# Substitutions in a nanobody against a Cryobacterium ANTAR protein

The target is an ANTAR domain-containing protein from Cryobacterium, possibly just one domain of it. The binding site is mostly helical, with some neighboring loops, and mixes hydrophobic and charged side chains.

Target sequence: MCGACGATVYPDPVMGNEHTLRNRILVAQTVSAVYAGLPGAPRISALAAGWSVTSATGSISLCQTVADIWRALPVGSASVLQQALEMRALAEEPSGLSVRVVALGLDLTRQRLLAGTPR

Starting nanobody: QVQLVESGGGLVQAGDSLRLSCAASGRTIIVYDMGWFRQAPGKERERVASIGPFPGRTDYADSVKGRFTISRDNAKRTLYLQMNTLKPEDTAVYYCAASKNGRIDYWGQGTQVTVSS

Structure prediction before any mutation:
């Protein structure tokens, strides 16, 4: 039992005050769309309090935040995933939930690609 | 292609606040990391603050932590720097920058900030 379990009541920065089932479904759909053209697409299902992520090999992760979803997913080639995330971000409404979901994924993926940051 | 235009610089007194803005052309800016850099006379350009496409990922130079706040509004394609408790050593030309692959792809023209004692 982690001490951070009490912290699970903190708002998800992506979801904000929008923790409805409808919005959890939208999140699952958005993440799935990023992986639609990539091998090993996961299954992402909205739950009453979060999401489940089932990998292509059948492993299941329970996720409480959008960041947890992204962390449970394979990166594969980080540059290929970054391109997929960029394409999806440009396809989304600039101020909506879906673009925030993709932007977080892009942040996390880009951190893995960091090399030669300006001093 | 992206163009970056800074505004909001000026002359202020030590202890004052100032807010810089950077307007970006083109909606592709939403996939870029963005940042503020500054260059004082006779010094090299230094990073002040950076922010990722998702607003929660920010980083600050130690010299400005707690005083400056970077933010962005992707719908308006605008980057901001709120500068509080300004000091004479904050005097510099401030530049907006955008980066996608670990290097700066675009720079603005700069805006002068001068802080007098």
């Amino acid at each position: 039992m982690c001490g951070a379990c009490g912290a699970t009541v903190y708002p998800d920065p992506v979801m904000g005050n929008e923790h409805t089932l409808r919005n959890r479904i939208l999140v699952a759909q958005t993440v799935s769309a990023v992986y639609a053209g990539l091998p090993g697409a996961p299954r992402i299902s909205a739950l009453a309090a979060g999401w489940s992520v089932t990998s292509a090999t059948g492993s299941i992760s329970l996720c409480q935040t959008v960041a947890d979803i992204w962390r449970a997913l394979p990166v594969g080639s980080a540059s290929v995933l970054q391109q997929a995330l960029e394409m999806r971000a440009l396809a989304e409404e600039p101020s909506g939930l879906s673009v925030r979901v993709v932007a977080l994924g892009l942040d996390l993926t880009r951190q893995r690609l960091l090399a030669g940051t300006p001093r | 292609q992206v163009q970056l235009v800074e505004s909001g610089g000026g002359l202020v007194q030590a202890g004052d606040s100032l807010r810089l803005s950077c307007a970006a052309s083109g909606r592709t800016i939403i996939v870029y990391d963005m940042g503020w850099f500054r260059q004082a006379p006779g010094k090299e350009r230094e990073r002040v603050a950076s922010i990722g496409p998702f607003p929660g990922r920010t980083d600050y130079a130690d010299s400005v932590k707690g005083r400056f706040t970077i933010s962005r509004d992707n719908a308006k394609r605008t980057l901001y720097l709120q500068m509080n408790t300004l000091k004479p050593e904050d005097t510099a030309v401030y530049y907006c920058a955008a980066s996608k692959n670990g290097r700066i792809d675009y720079w603005g023209q700069g805006t002068q900030v001068t802080v007098s004692s």

Residues are numbered sequentially along each chain, not by an antibody scheme. All structures and changes in binding described here are computed, not measured. Every substitution is in the binder, and each mutant is made from and compared with the reference, the best design so far.

## Gly52 to Ser and Phe54 to Pro

Do these CDR2 substitutions leave affinity intact? No, predicted affinity drops sharply, and the mutant cannot be placed reliably on the target. In the reference, Gly52 grazes the target's Asp107, while Phe54 lies against its Pro13, Val14, Ala103 and Leu104. Losing the aromatic ring or crowding the glycine site could each be responsible.

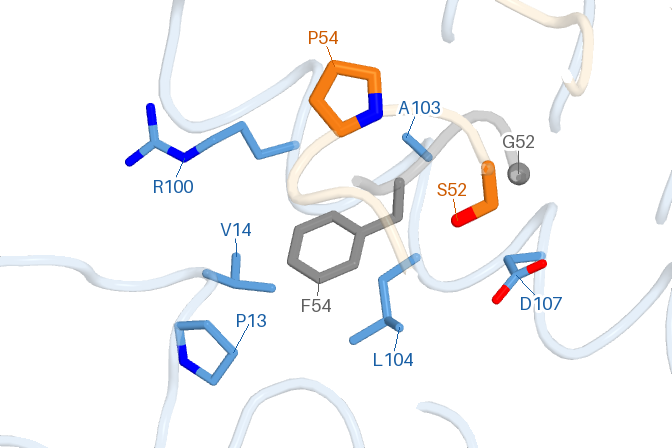
Phe54 to Pro and Gly52 to Ser near target Val14, Leu104 and Asp107, with old side chains gray, new ones orange and target residues blue. Throughout, dashed lines are the polar contacts of just the one model drawn; only those that persist from model to model count as bonds in the text.

## Ile30 to Tyr and Asn101 to Leu

Does this mutant bind better or worse than the reference? Worse, by prediction. In CDR1, Ile30 touches the target's Ala89 and Leu90, whereas Tyr30 keeps only Ala89, adding a hydrogen bond to its backbone. In CDR3, Leu101 trades a hydrogen bond to target Gln82 for contact with Leu113. The binder's Arg27 and Ile104 also lose packing against target Leu90 and Pro118, respectively. The gains apparently do not cover the losses.

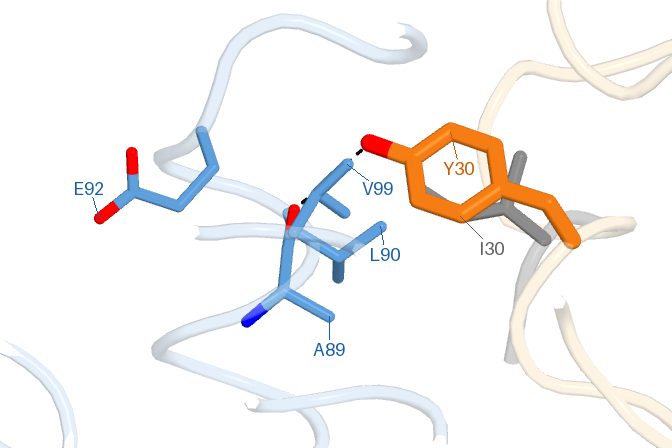
Ile30 to Tyr beside target Ala89 and Leu90.

## Pro55 to Glu

Is this likely to improve, impair or maintain binding? It is predicted to improve it. Pro55, in CDR2, has no lasting contact, but Glu55 forms a salt bridge with the target's Arg100. That charge pair probably outweighs a lost contact between binder Ile104 and target Pro118. This mutant becomes the reference.

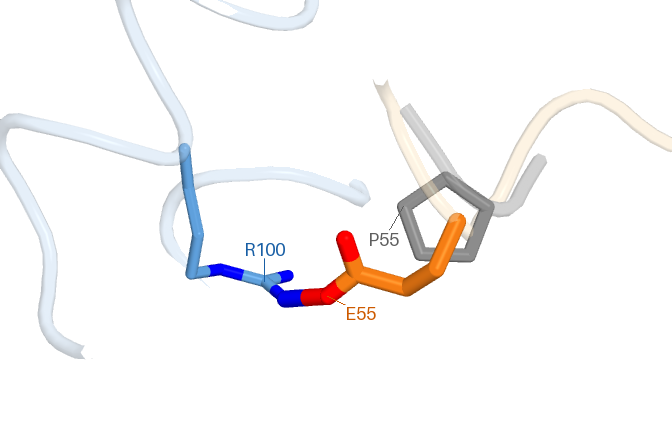
Pro55 to Glu beside target Arg100.

## Val31 to Ser and Asp33 to His

Does affinity survive these CDR1 substitutions? No, it is computed to fall steeply, and no dependable complex emerges. Val31 nestles among the target's Glu86, Leu90 and Leu106, its backbone hydrogen-bonding to Arg110. Asp33 forms a salt bridge with that same arginine, though it sits near the like-charged target Asp107. Small, polar serine probably fills the valine's place poorly, but histidine may contribute too.

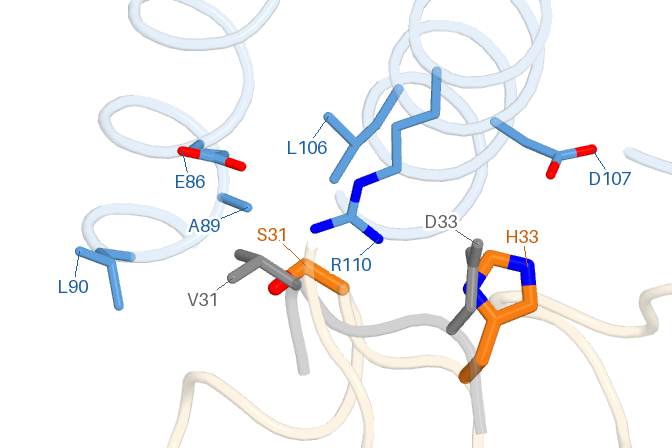
Val31 to Ser and Asp33 to His near target Leu90, Leu106 and Arg110.

## Pro53 to Leu and Lys100 to Arg

Is binding stronger or weaker with this pair? Weaker, in the model. Leu53 touches the same target residues as proline: Ala103, Leu106 and Asp107. In CDR3, the new arginine gives up lysine's salt bridge to target Glu86 and lies against the positively charged Arg110. Binder Glu55 also loses its salt bridge. Poorer charge pairing is a plausible cause, though the substitutions are not separated.

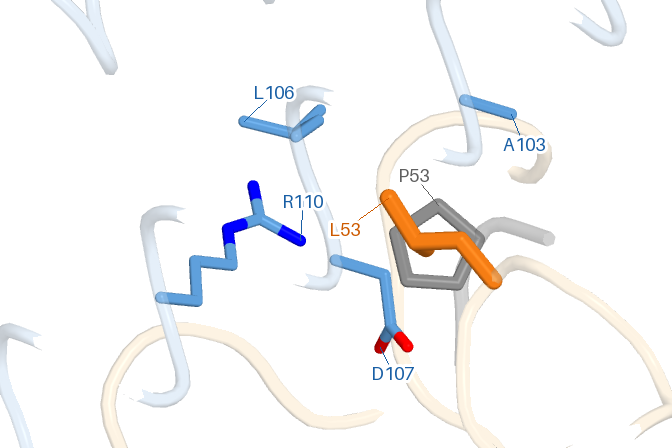
Pro53 to Leu near target Ala103, Leu106 and Asp107.

## Thr28 to Tyr and Gly102 to Val

What do these substitutions do to binding? They are predicted to impair it severely, leaving no credible binding position. Thr28 in CDR1 only brushes the target's Leu90, and Gly102 in CDR3 its Leu114. Such light contacts do not explain the loss; added bulk or altered loop shape might.

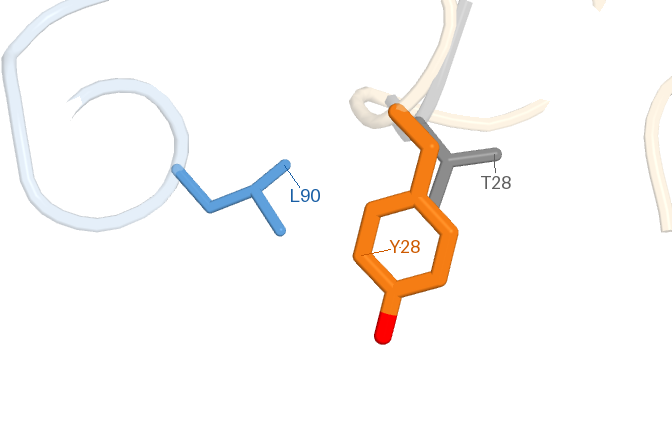
Thr28 to Tyr beside target Leu90.

## Glu55 to Gln and Lys100 to Asp

Is affinity preserved here? No, predicted affinity plunges, and the mutant's placement is uncertain. The original residues form salt bridges with the target's Arg100 and Glu86, respectively. Glutamine removes one charge, while aspartate reverses the other and could repel Glu86. The starting design docks without Glu55, so the reversal is the stronger suspect, though it is not tested alone.

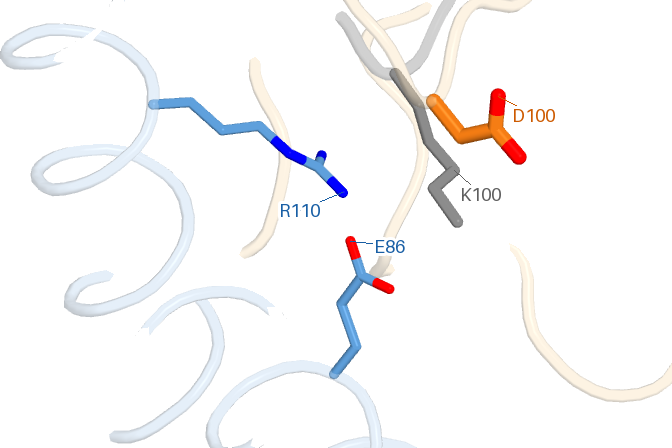
Lys100 to Asp, laid onto the earlier design's pose, near target Glu86 and Arg110.

## Asp33 to Glu and Arg57 to Ile

Does the binder fare better or worse? Better, according to the prediction. Glu33 only skims the target's Arg110, giving up aspartate's salt bridge but also its close approach to Asp107. In CDR2, Ile57 loses arginine's salt bridge to target Asp107 and hydrogen bond to Gln111, and rests against Leu104 and Asp107.

Elsewhere, the backbone of binder Phe54 gains a hydrogen bond to target Asp107, and binder Lys100 settles against Glu86. A closer fit and less repulsion may outweigh the lost salt bridges. Both substitutions enter the reference.

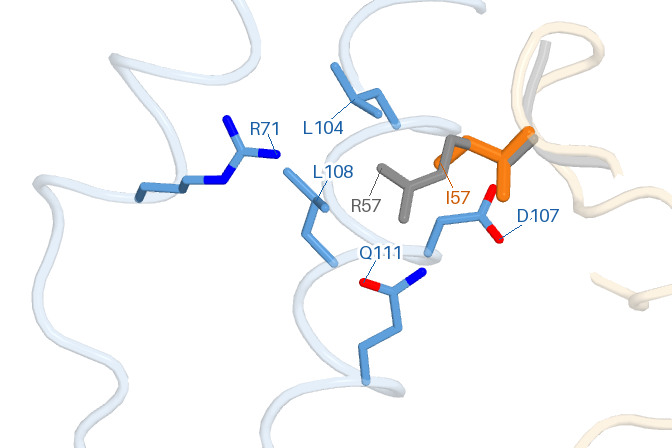
Arg57 to Ile near target Leu104, Asp107 and Gln111.

## Phe54 to Val

Does this help, harm or maintain binding? It is expected to do great harm, and no trustworthy complex is found. Phe54 spans the target's Pro13, Val14, Arg100, Ala103 and Leu104. Valine is also hydrophobic but probably too short to cover this broad patch. Made alone, the substitution shows how much the modelled interface depends on this side chain.

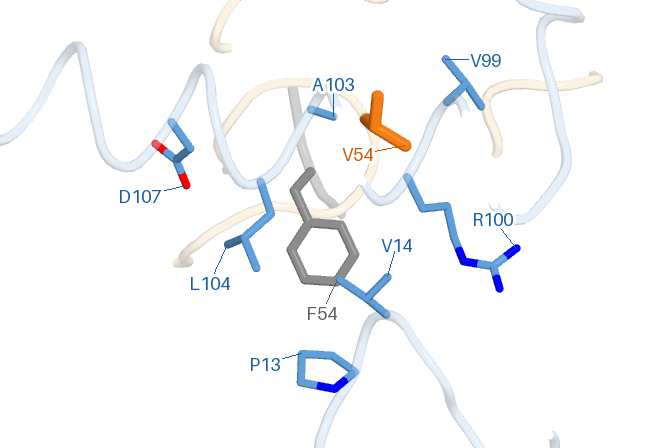
Phe54 to Val near target Pro13, Val14, Ala103 and Leu104.

## Ile57 to Asn

Does affinity hold up? No, computed affinity drops heavily, with no reliable docking. Ile57 leans on the target's Leu104 and Asp107. Asparagine is similar in size but polar. Since arginine is tolerated in earlier designs, the position may need a stretch of hydrocarbon, which both arginine and isoleucine supply.

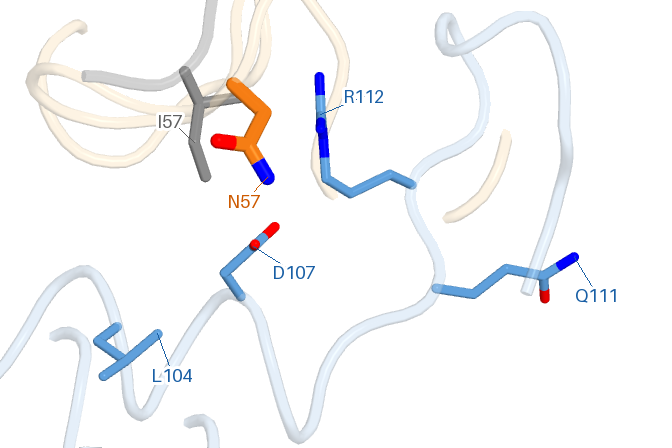
Ile57 to Asn near target Leu104 and Asp107.

## Ser50 to Tyr and Pro53 to Ala

With these CDR2 substitutions, does the nanobody hold the target more tightly or more loosely? More tightly, as modelled. Ser50 has no consistent partner, whereas Tyr50 reaches the target's Arg119, and aromatic rings pair well with arginine. Ala53 keeps proline's contact with target Ala103, loses Leu106, and hydrogen-bonds to Asp107 through its backbone. Unlike proline, alanine has a backbone NH to donate. Either change could drive the gain, and both are carried forward.

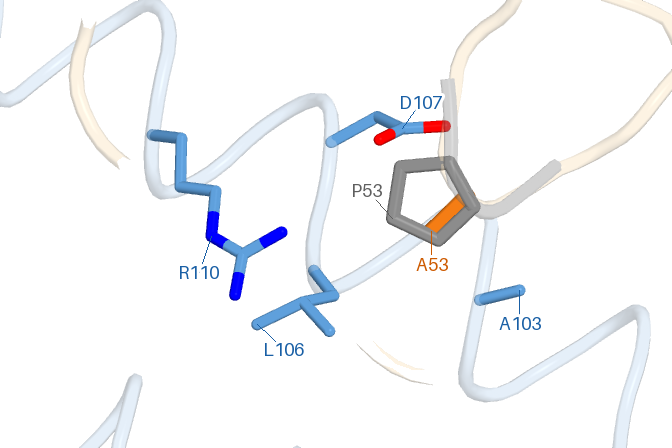
Pro53 to Ala near target Ala103, Leu106 and Asp107.

## Tyr32 to Trp

Is binding improved, impaired or maintained? The prediction is that it is impaired. Both rings make only glancing contact with the target's Arg110, but binder Arg27 loses a hydrogen bond to the backbone of target Glu92. The larger ring may nudge CDR1 out of place.

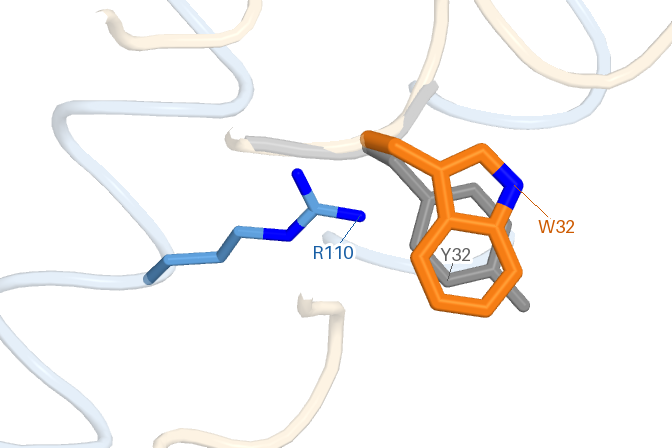
Tyr32 to Trp beside target Arg110.

## Gly52 to Ser

Does this substitution alone leave affinity intact? No, predicted affinity falls a long way. Serine turns a faint contact with the target's Asp107 into a hydrogen bond, but the binder shifts. Its Ile30 leaves target Leu90, Ala53 leaves Ala103, and Glu55 loses its salt bridge to Arg100. Even a small side chain here seems to cost more than its hydrogen bond earns.

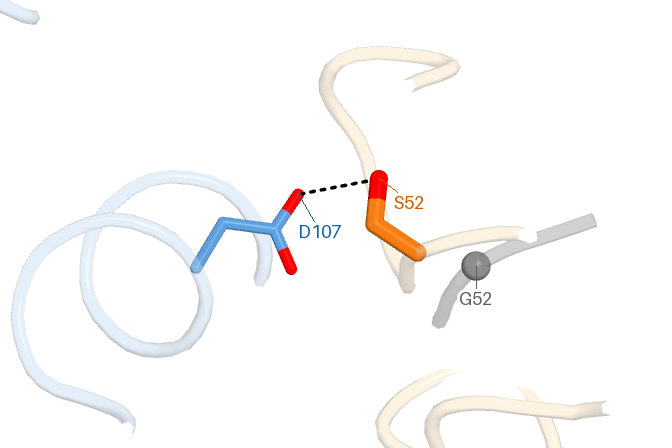
Gly52 to Ser beside target Asp107.

## Ile57 to Pro

Is this mutant a stronger or weaker binder? Far weaker, by prediction, with no convincing position on the target. Ile57 rests against the target's Asp107. Proline is nonpolar too, but its ring has less reach and constrains the backbone, which may distort CDR2.

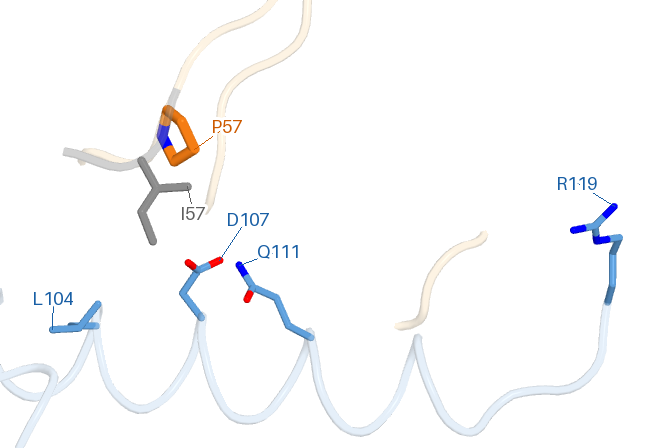
Ile57 to Pro near target Leu104 and Asp107.

## Val31 to Leu and Ala53 to Pro

How is binding likely to respond? It is predicted to suffer badly, and the complex is no longer modelled reliably. Leucine may fit poorly where valine meets the target's Glu86, Leu90 and Leu106. Proline removes the backbone NH available to target Asp107. Earlier references tolerate Pro53, so suspicion falls more on Leu31, without proof.

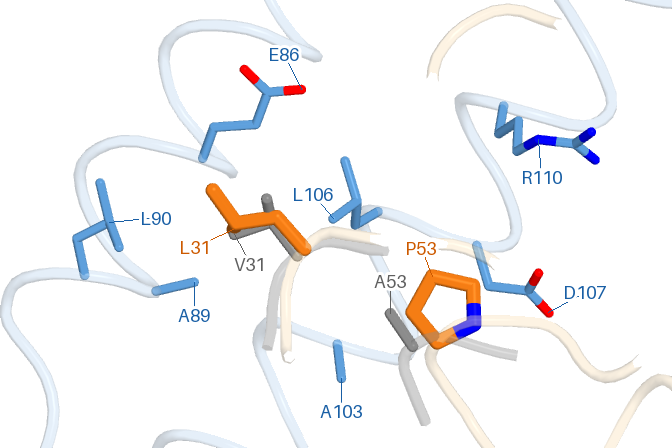
Val31 to Leu and Ala53 to Pro near target Leu90, Leu106 and Asp107.

## Tyr32 to Phe

Does affinity remain intact? Yes, predicted affinity is about the same. Phenylalanine brushes the target's Arg110 as tyrosine does, and binder Glu33 gains contact with that arginine. The hydroxyl appears dispensable, but with no clear gain the reference keeps Tyr32.

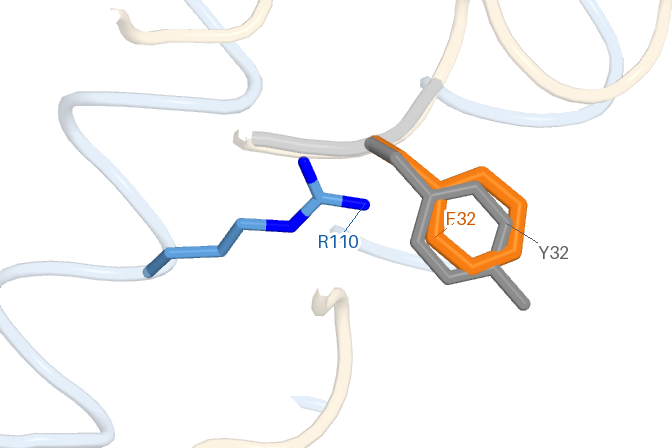
Tyr32 to Phe beside target Arg110.

## Glu33 to Gln and Gly52 to Ser

Does this mutant bind better or worse than the reference? Much worse, in the model. Glu33 lightly touches the target's Asp107, Arg110 and Arg119, while Gln33 lies against Arg110. Ser52 again hydrogen-bonds to target Asp107, and binder Ala53 and Glu55 again lose their partners. Binder Arg27 also loses its packing against target Leu90. The resemblance to Ser52 alone suggests that serine is the main problem.

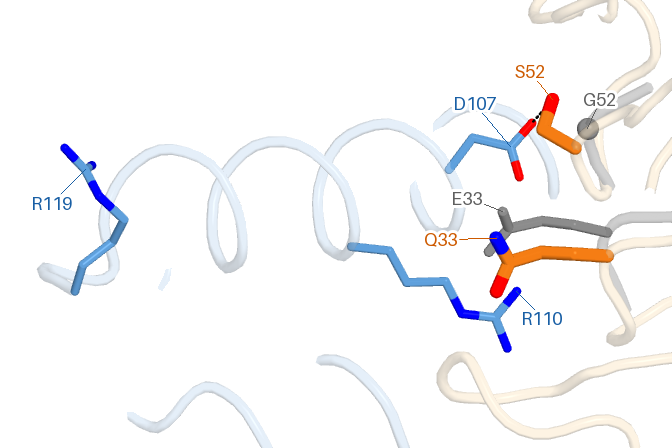
Glu33 to Gln and Gly52 to Ser near target Asp107, Arg110 and Arg119.

## What the target wants from a binder

The best design carries Asp33 to Glu, Ser50 to Tyr, Pro53 to Ala, Pro55 to Glu and Arg57 to Ile. Its interface is modelled with confidence, and it is predicted to bind far better than the starting nanobody.

Final sequence: QVQLVESGGGLVQAGDSLRLSCAASGRTIIVYEMGWFRQAPGKERERVAYIGAFEGITDYADSVKGRFTISRDNAKRTLYLQMNTLKPEDTAVYYCAASKNGRIDYWGQGTQVTVSS

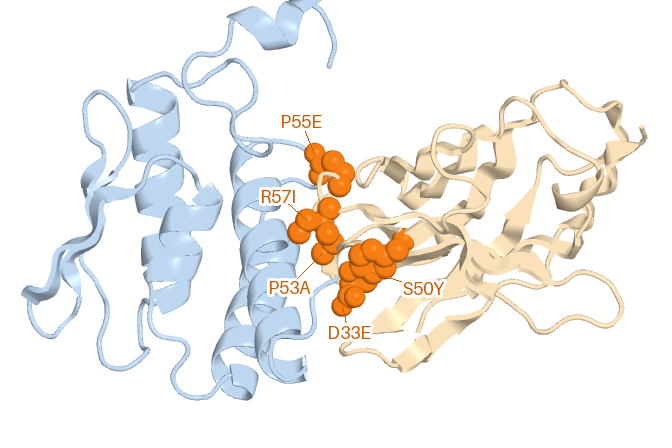
The whole final complex, with the target pale blue, the binder pale orange and side chains that differ from the start as orange spheres.

The predictions favor two hydrophobic anchors. In CDR2, a large aromatic residue, Phe54, covers the target's Pro13, Val14, Ala103 and Leu104. In CDR1, compact Val31 meets target Leu90 and Leu106, with binder Arg27, Thr28 and Ile30 also gathered around Leu90.

Near target Asp107, they favor glycine at binder position 52, backbone hydrogen bonds from positions 53 and 54, and isoleucine at 57. Further out, they favor binder Glu55 opposite target Arg100 and binder Lys100 opposite Glu86. Tyr50 against target Arg119 and Asn101 bonded to target Gln82 complete the favored arrangement, although neither is tested alone.

The predictions argue against serine at 52, a smaller side chain at 54, asparagine or proline at 57, and tryptophan at 32. Less certainly, they discourage replacing Val31 or Lys100. A new hydrogen bond appears to be a poor trade when it displaces the contacts around it.